Scientist: The target is vacuolar protein-sorting-associated protein 25: MSTQDKFEMPWQYSFPPFFTLQPNLDTRKLQLDAWCALVLSYFRTHRLCVIDVNESQSSPLFSNTTLNRKLSPETISVILDELRKTGNLEWIDKNKRRAWVLWKSVDEWAKVLYRWV

The starting nanobody, numbered sequentially along its chain, is: QVQLVESGGGLVQPGGSLRLSCVASGFTFSNSILNWFRQAPGKEREFVAGVLWSSGSAYYADSVKGRFTVSRDDAKNTVYLQMNSLKPEDTGVYYCKRHYGFSSDGLWGQGTQVTVSS

Modelled complex:
Amino acid sequence: MSTQDKFEMPWQYSFPPFFTLQPNLDTRKLQLDAWCALVLSYFRTHRLCVIDVNESQSSPLFSNTTLNRKLSPETISVILDELRKTGNLEWIDKNKRRAWVLWKSVDEWAKVLYRWV
Amino acid sequence: QVQLVESGGGLVQPGGSLRLSCVASGFTFSNSILNWFRQAPGKEREFVAGVLWSSGSAYYADSVKGRFTVSRDDAKNTVYLQMNSLKPEDTGVYYCKRHYGFSSDGLWGQGTQVTVSS
Repeated sequence: MSTQDKFEMPWQYSFPPFFTLQPNLDTRKLQLDAWCALVLSYFRTHRLCVIDVNESQSSPLFSNTTLNRKLSPETISVILDELRKTGNLEWIDKNKRRAWVLWKSVDEWAKVLYRWV
Repeated sequence: QVQLVESGGGLVQPGGSLRLSCVASGFTFSNSILNWFRQAPGKEREFVAGVLWSSGSAYYADSVKGRFTVSRDDAKNTVYLQMNSLKPEDTGVYYCKRHYGFSSDGLWGQGTQVTVSS
């Protein structure tokens, strides 16, 4: 069974305009919030910790073959920058190729940090 | 205070038409995504059609493409679902759901019954 089959995509994933960066700034803010939440949920469920920007466009997360829609490289970059701004992503490489995706909840992070302190 | 009310359902013969309305009370649709769902007897609720208010972009389930059209009237704070060439399998309770942008949560209406039968 593929990891895609275990993870239920949210309603936004079935709505084609979700895959086009919205020009209206209020709508875009909410679009990016939804994408960020989806990325974190997807990575948590699949136990994934690192995103590779070069491979992300072909990922089942960012490419919906049923709708024949996928995120542009520009849109993916905007989403990753939003995750970085909220503390949910840290770049590994200087050239911003790979990043840690930090999906653990505040409570989960507290448990991890407590064990290391 | 904040609610959605669907209307326009009824009994119609196969091949007939109906126009459903979804009226917003207590808010405007300006940053909304409006989705229509339906639930047939003994079945799960399914997506029918949706519209992104800001762009007017509409999306339809394959089963209704070419037969159903979503439209809006800003002045009346209303979304319409025009249903043409109705089939018995279109029978069900039709719900309007509003999301503020792409929010996970949404506001449901009460539903309106559509019955397609000879």

Structures and outcomes here are computed, not measured, with each effect drawn from comparing modelled interfaces.

Is the I33T, S57R variant a better binder than the starting design, our reference?

Colleague: No, it's predicted to be far poorer. Binder I33, in CDR1, rests against target W11 and F15, while S57 in CDR2 has no steady contact. The variant finds no reliable pose. Threonine may be too polar for those aromatic rings, though the new arginine could also be responsible.

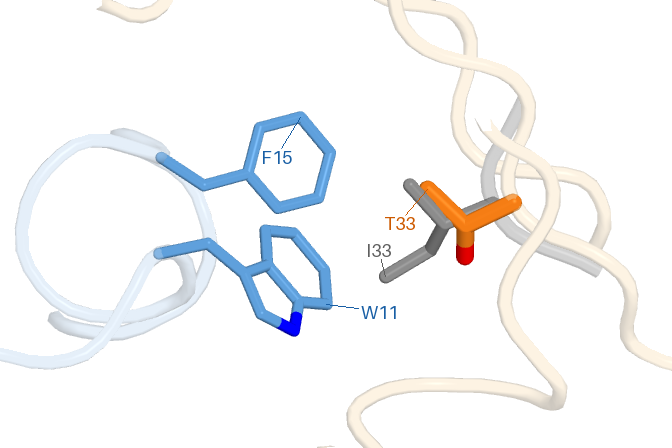
I33T beside target W11 and F15, with the old side chain gray, the new one orange and target residues blue. In every panel, a dashed line is a polar contact in that particular model; a bond that most other predictions lack is treated as absent in the text.

Scientist: Should N31D with S103I be avoided?

Colleague: Yes, predicted binding drops sharply, and the placement becomes uncertain. Binder N31 grazes target N24, D26 and T27, so aspartate may be repelled by D26. In CDR3, S103 hydrogen-bonds through the backbone to target W11, an arrangement that branched isoleucine might distort.

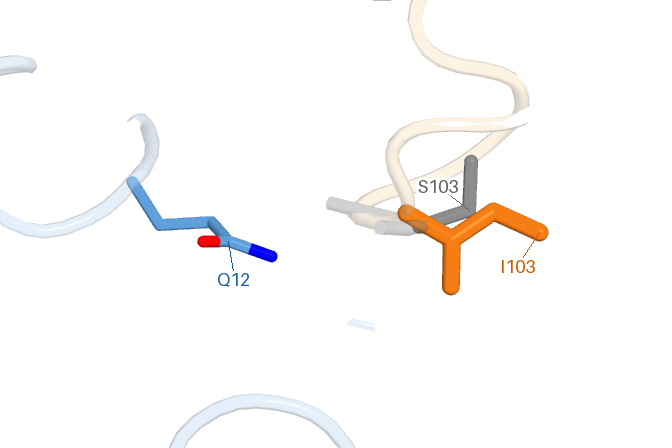
S103I near target Q12, with the variant laid onto the reference pose.

Scientist: Is H99Y with Y100W harmful or helpful?

Colleague: Very harmful, by the prediction. In the reference, these CDR3 residues lie against target W11 and L30, respectively. Both rings grow, and no convincing pose remains, so perhaps the loop lacks room.

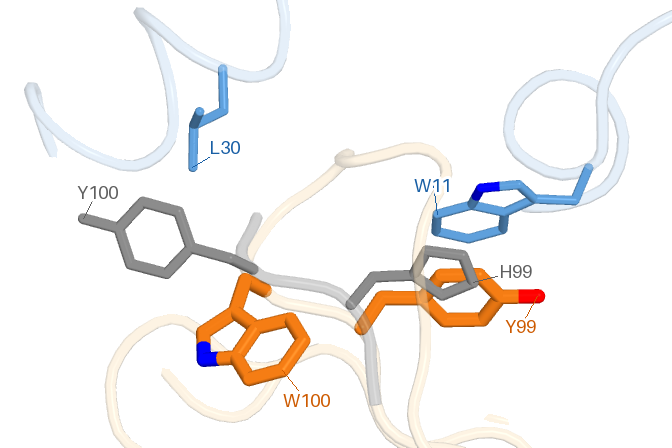
H99Y and Y100W with target W11 and L30.

Scientist: Does the S54G, S104Y variant bind more tightly or more loosely?

Colleague: More loosely, in the model, with no settled pose. Binder S54 in CDR2 only brushes target T27, and S104 in CDR3 brushes W11 and Q12. Such light contacts explain little, though glycine may loosen its loop and tyrosine may crowd the site.

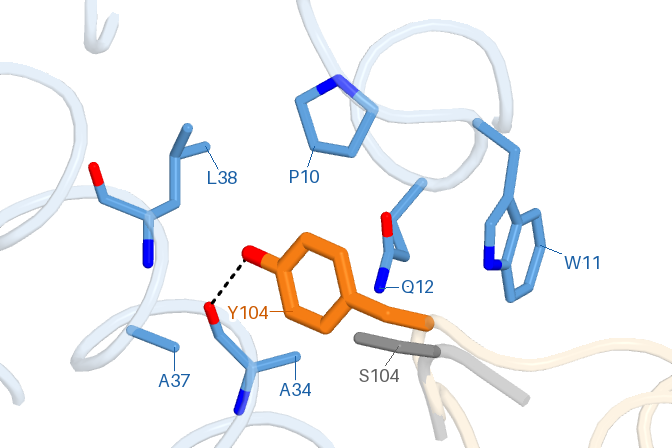
S104Y among target P10, W11, Q12, A34, A37 and L38.

Scientist: With S30K and I33V, does the binder become less sticky?

Colleague: No, it's predicted to become stickier, and this variant becomes the reference. Binder S30 in CDR1 had no steady contact, whereas K30 just reaches target D26, a complementary charge. V33 keeps isoleucine's contacts with target W11 and F15 using one carbon fewer.

Elsewhere, binder S54 gains a hydrogen bond to target T27 and binder H99 gains one to W11, while binder F102 loses its packing against Q22 and T27. This suggests a small reseating, which either change could cause.

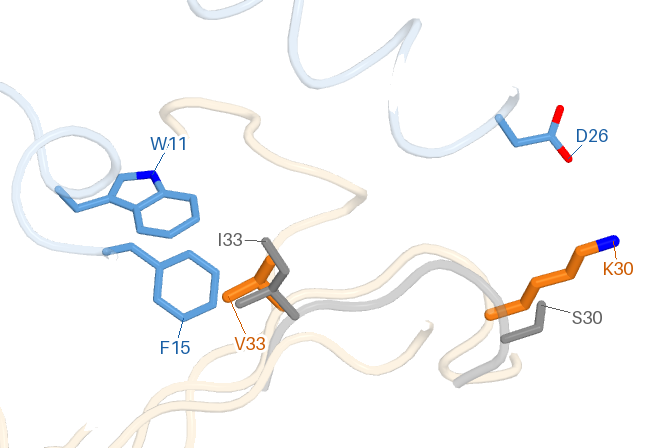
I33V and S30K with target W11, F15 and D26.

Scientist: Is the V33E, G101V variant a better binder than this reference?

Colleague: No, it's expected to be much poorer, and it has no dependable pose. Glutamate puts a charge where valine meets target W11 and F15, probably a costly place to bury one. Binder G101 in CDR3 skims target W11 and L30 and may have no space for a side chain.

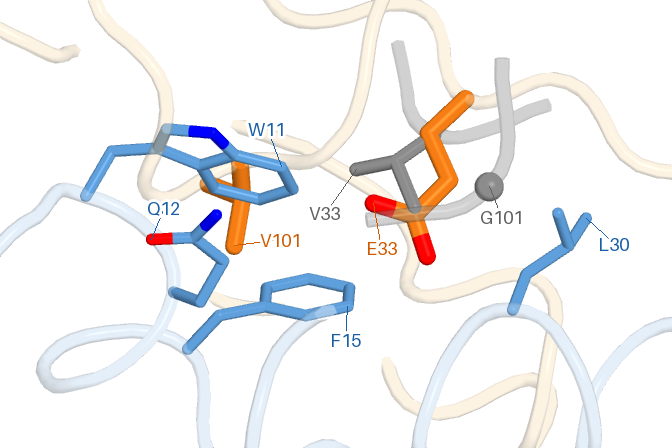
V33E and G101V with target W11, Q12, F15 and L30, the variant laid onto the reference pose.

Scientist: Should we avoid Y59V with Y100F?

Colleague: Yes, computed binding falls steeply, leaving the pose unresolved. Binder Y59 in CDR2 lies against target F15 and P16, and valine probably can't cover them as a ring does. Binder Y100, against target L30, loses only its hydroxyl, but that could matter too.

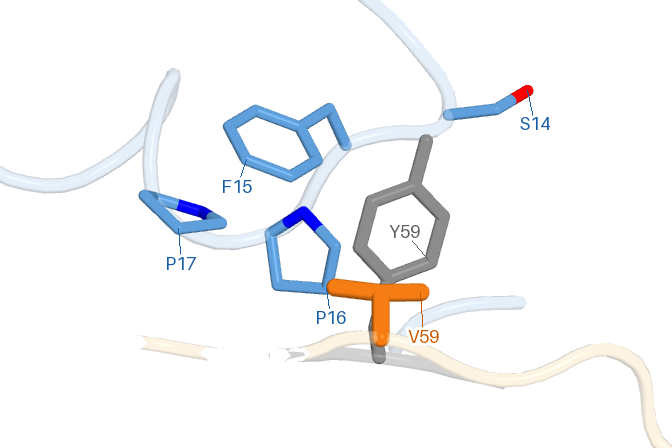
Y59V with target S14, F15, P16 and P17, the variant laid onto the reference pose.

Scientist: Does Y59N with G101R help or harm?

Colleague: It does great harm in the prediction, and the binder lands elsewhere. N59 leaves target F15 and P16 for target W100, and position 101 trades light contact with target W11 and L30 for light contact with L48 and E55. Losing a ring or inserting a long, charged side chain could each spoil the original fit.

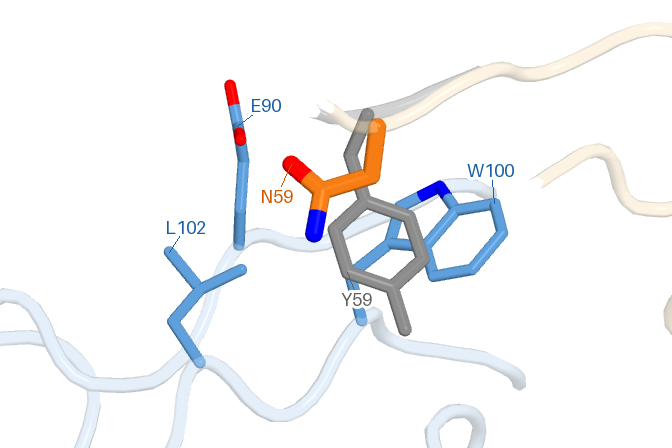
Y59N near target E90, W100 and L102, with the old binder laid onto the new pose.

Scientist: Is binding tighter or looser with Y59F and G101E?

Colleague: Much looser, as modelled, with no clear placement. Phenylalanine keeps the ring that meets target F15 and P16, so suspicion leans toward glutamate beside target W11 and L30. Every replacement of binder G101 so far fares badly, though always alongside another change.

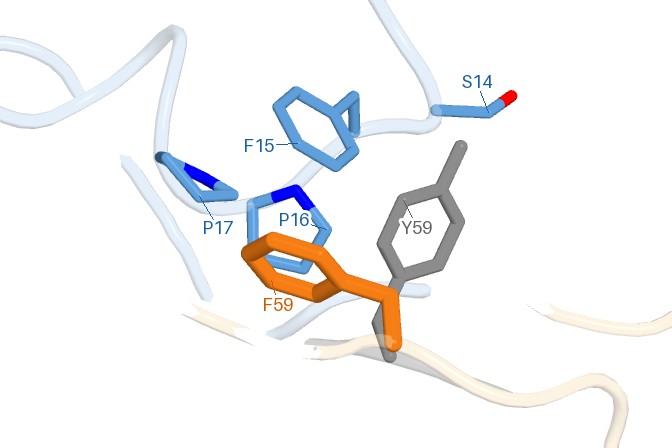
Y59F with target S14, F15, P16 and P17, the variant laid onto the reference pose.

Scientist: Do L52Q and F102V make the binder less sticky?

Colleague: Yes, far less sticky in the model, which can't place it reliably. Binder F102 in CDR3 nestles among target W11, Q12, F15, F18 and Q31, with a backbone hydrogen bond to Q12. Valine probably leaves much of that pocket empty. Glutamine also makes CDR2 more polar where L52 meets target F15.

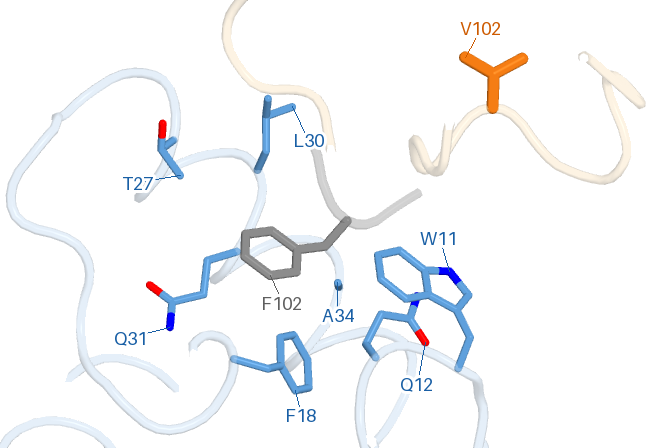
F102V among target W11, Q12, F18, T27, L30, Q31 and A34, the variant laid onto the reference pose.

Scientist: Does L52K with S104G give a better binder?

Colleague: No, a far poorer one is predicted, without a trustworthy pose. Lysine brings a charge to leucine's nonpolar contact with target F15. Glycine removes the serine that skims target W11 and Q12, and may make CDR3 too flexible.

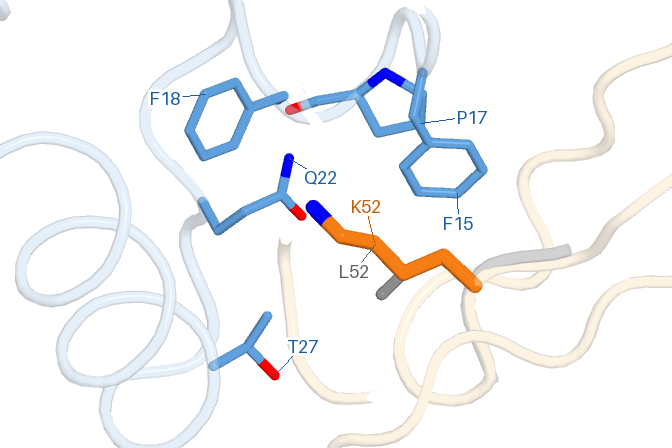
L52K with target F15, P17, F18, Q22 and T27, the variant laid onto the reference pose.

Scientist: Is H99I with S104L something to avoid?

Colleague: Yes, expected binding drops heavily and no firm pose emerges. Binder H99 both packs against and hydrogen-bonds to target W11, and isoleucine has no polar side-chain group to offer. Leucine adds bulk where S104 only grazes target W11 and Q12.

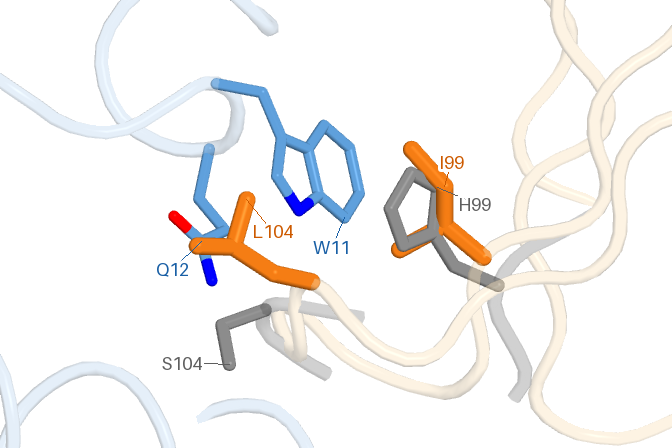
H99I and S104L with target W11 and Q12, the variant laid onto the reference pose.

Scientist: Is N35F with V51L harmful or helpful?

Colleague: Helpful, according to the prediction, so both changes join S30K and I33V in the reference. Binder N35 in CDR1 hardly reached target W11, but F35 presses against both W11 and F15. Position 51 in CDR2 only grazes F15, as either valine or leucine.

Binder L52 and Y59 also gain packing against target P17, and binder S54 against N24. A new ring covering two aromatics is the likelier explanation, but leucine may help by shifting CDR2.

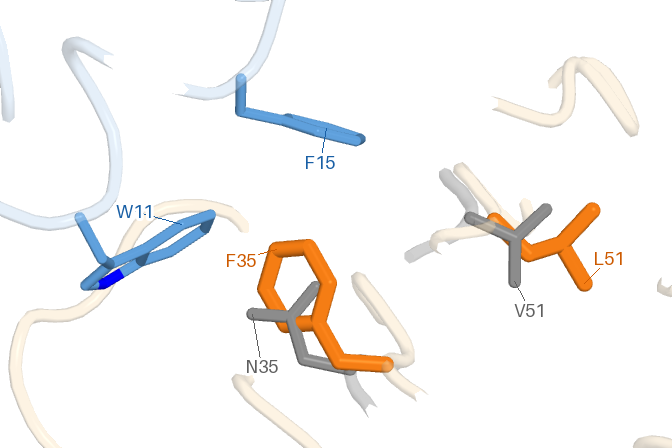
N35F and V51L with target W11 and F15.

Scientist: Does the L52F, S103R variant hold on more tightly or more loosely?

Colleague: Far more loosely, the model suggests, and in a different pose. Binder L52 sat against target P17, whereas F52 meets target E90, W100, L102, V106 and W109. R103 has no steady contact, so serine's backbone bond to target W11 is gone. Either larger side chain may be too big for the original site, and the new patch evidently doesn't compensate.

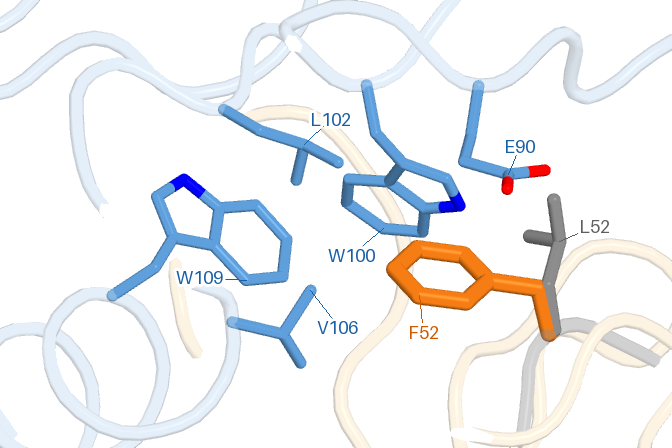
L52F among target E90, W100, L102, V106 and W109, with the old binder laid onto the new pose.

Scientist: Is the binder less sticky with V33L and Y100F?

Colleague: Yes, it's predicted to be much less sticky. L33 still meets target W11 and F15, and F100 still meets L30. However, the hydrogen bonds from binder S54 to target T27 and from binder H99 to W11 disappear. Binder F102 also loses its packing against W11 and returns to Q22 and T27. Leucine's different branching or the missing hydroxyl may unsettle the surrounding loops.

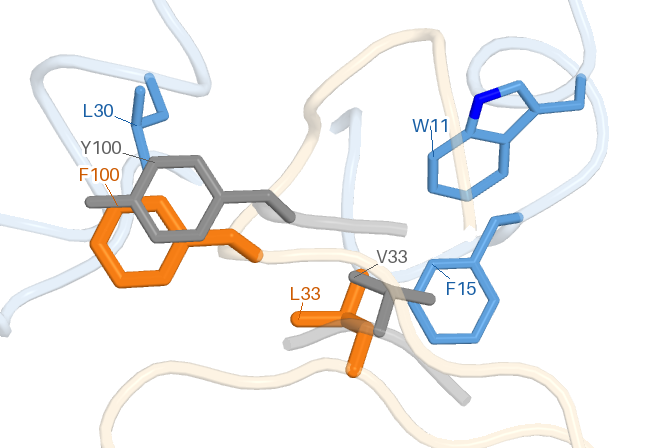
V33L and Y100F with target W11, F15 and L30.

Scientist: Is the N31R, S104R variant a better binder?

Colleague: No, it's computed to be far poorer. Binder N31 lay against target L30, while R31 packs against D26 and forms a salt bridge with it. R104 goes from serine's light touch to a backbone hydrogen bond with target W11. Yet binder S54 loses both its packing against target N24 and its bond to T27, which may outweigh those gains.

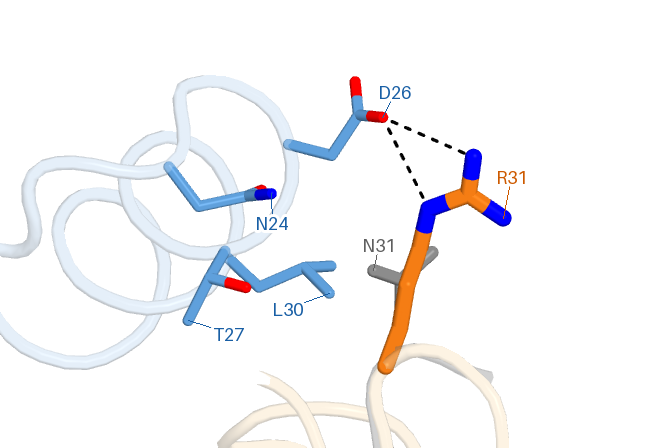
N31R with target N24, D26, T27 and L30.

Scientist: Should F102M with S103A be avoided?

Colleague: Yes, predicted binding falls a long way, and the pose is uncertain. Methionine is hydrophobic but lacks the flat ring that fits among target W11, Q12, F15, F18 and Q31. Alanine could in principle keep S103's backbone bond to target W11, though the lost hydroxyl may help shape the loop.

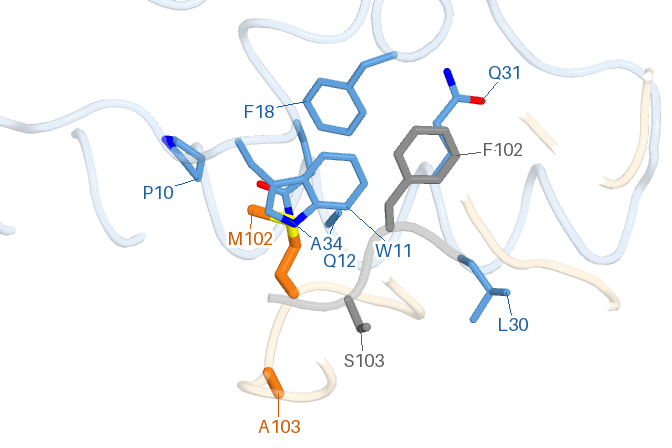
F102M and S103A among target P10, W11, Q12, F18, L30, Q31 and A34, the variant laid onto the reference pose.

Scientist: Which design is best overall?

Colleague: The one carrying S30K, I33V, N35F and V51L. It's predicted to bind far better than the start, with moderate confidence in its interface: QVQLVESGGGLVQPGGSLRLSCVASGFTFKNSVLFWFRQAPGKEREFVAGLLWSSGSAYYADSVKGRFTVSRDDAKNTVYLQMNSLKPEDTGVYYCKRHYGFSSDGLWGQGTQVTVSS

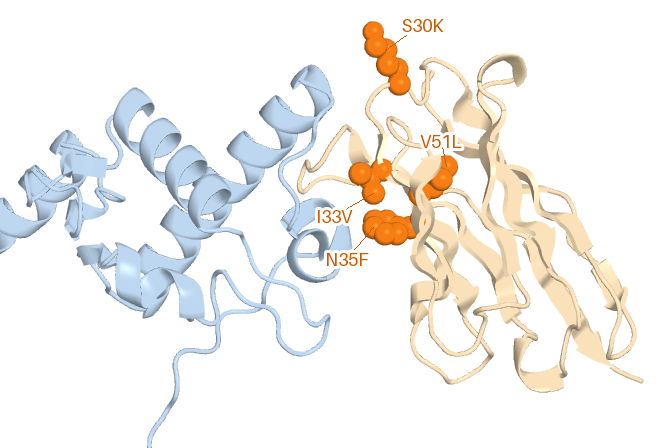
The final complex, with the target pale blue, the binder pale orange and side chains that differ from the start as orange spheres.

Scientist: What does this target want from a binder?

Colleague: The predictions favor close, mostly nonpolar cover for target W11 and F15, supplied by compact, branched V33 and aromatic F35. Binder F102 puts a ring in the adjoining pocket, L52 and Y59 cover the target's proline stretch, and N31 and Y100 meet target L30. Hydrogen bonds from binder H99 and the S103 backbone to W11, and from S54 to T27, appear worth preserving.

They disfavor polar or charged side chains at binder positions 33 and 52, losing the ring at 59 or 102, and added bulk at 101, 103 or 104. Even a new salt bridge may not pay if neighboring contacts are lost. Since every variant pairs two changes, these preferences for individual positions remain inferences.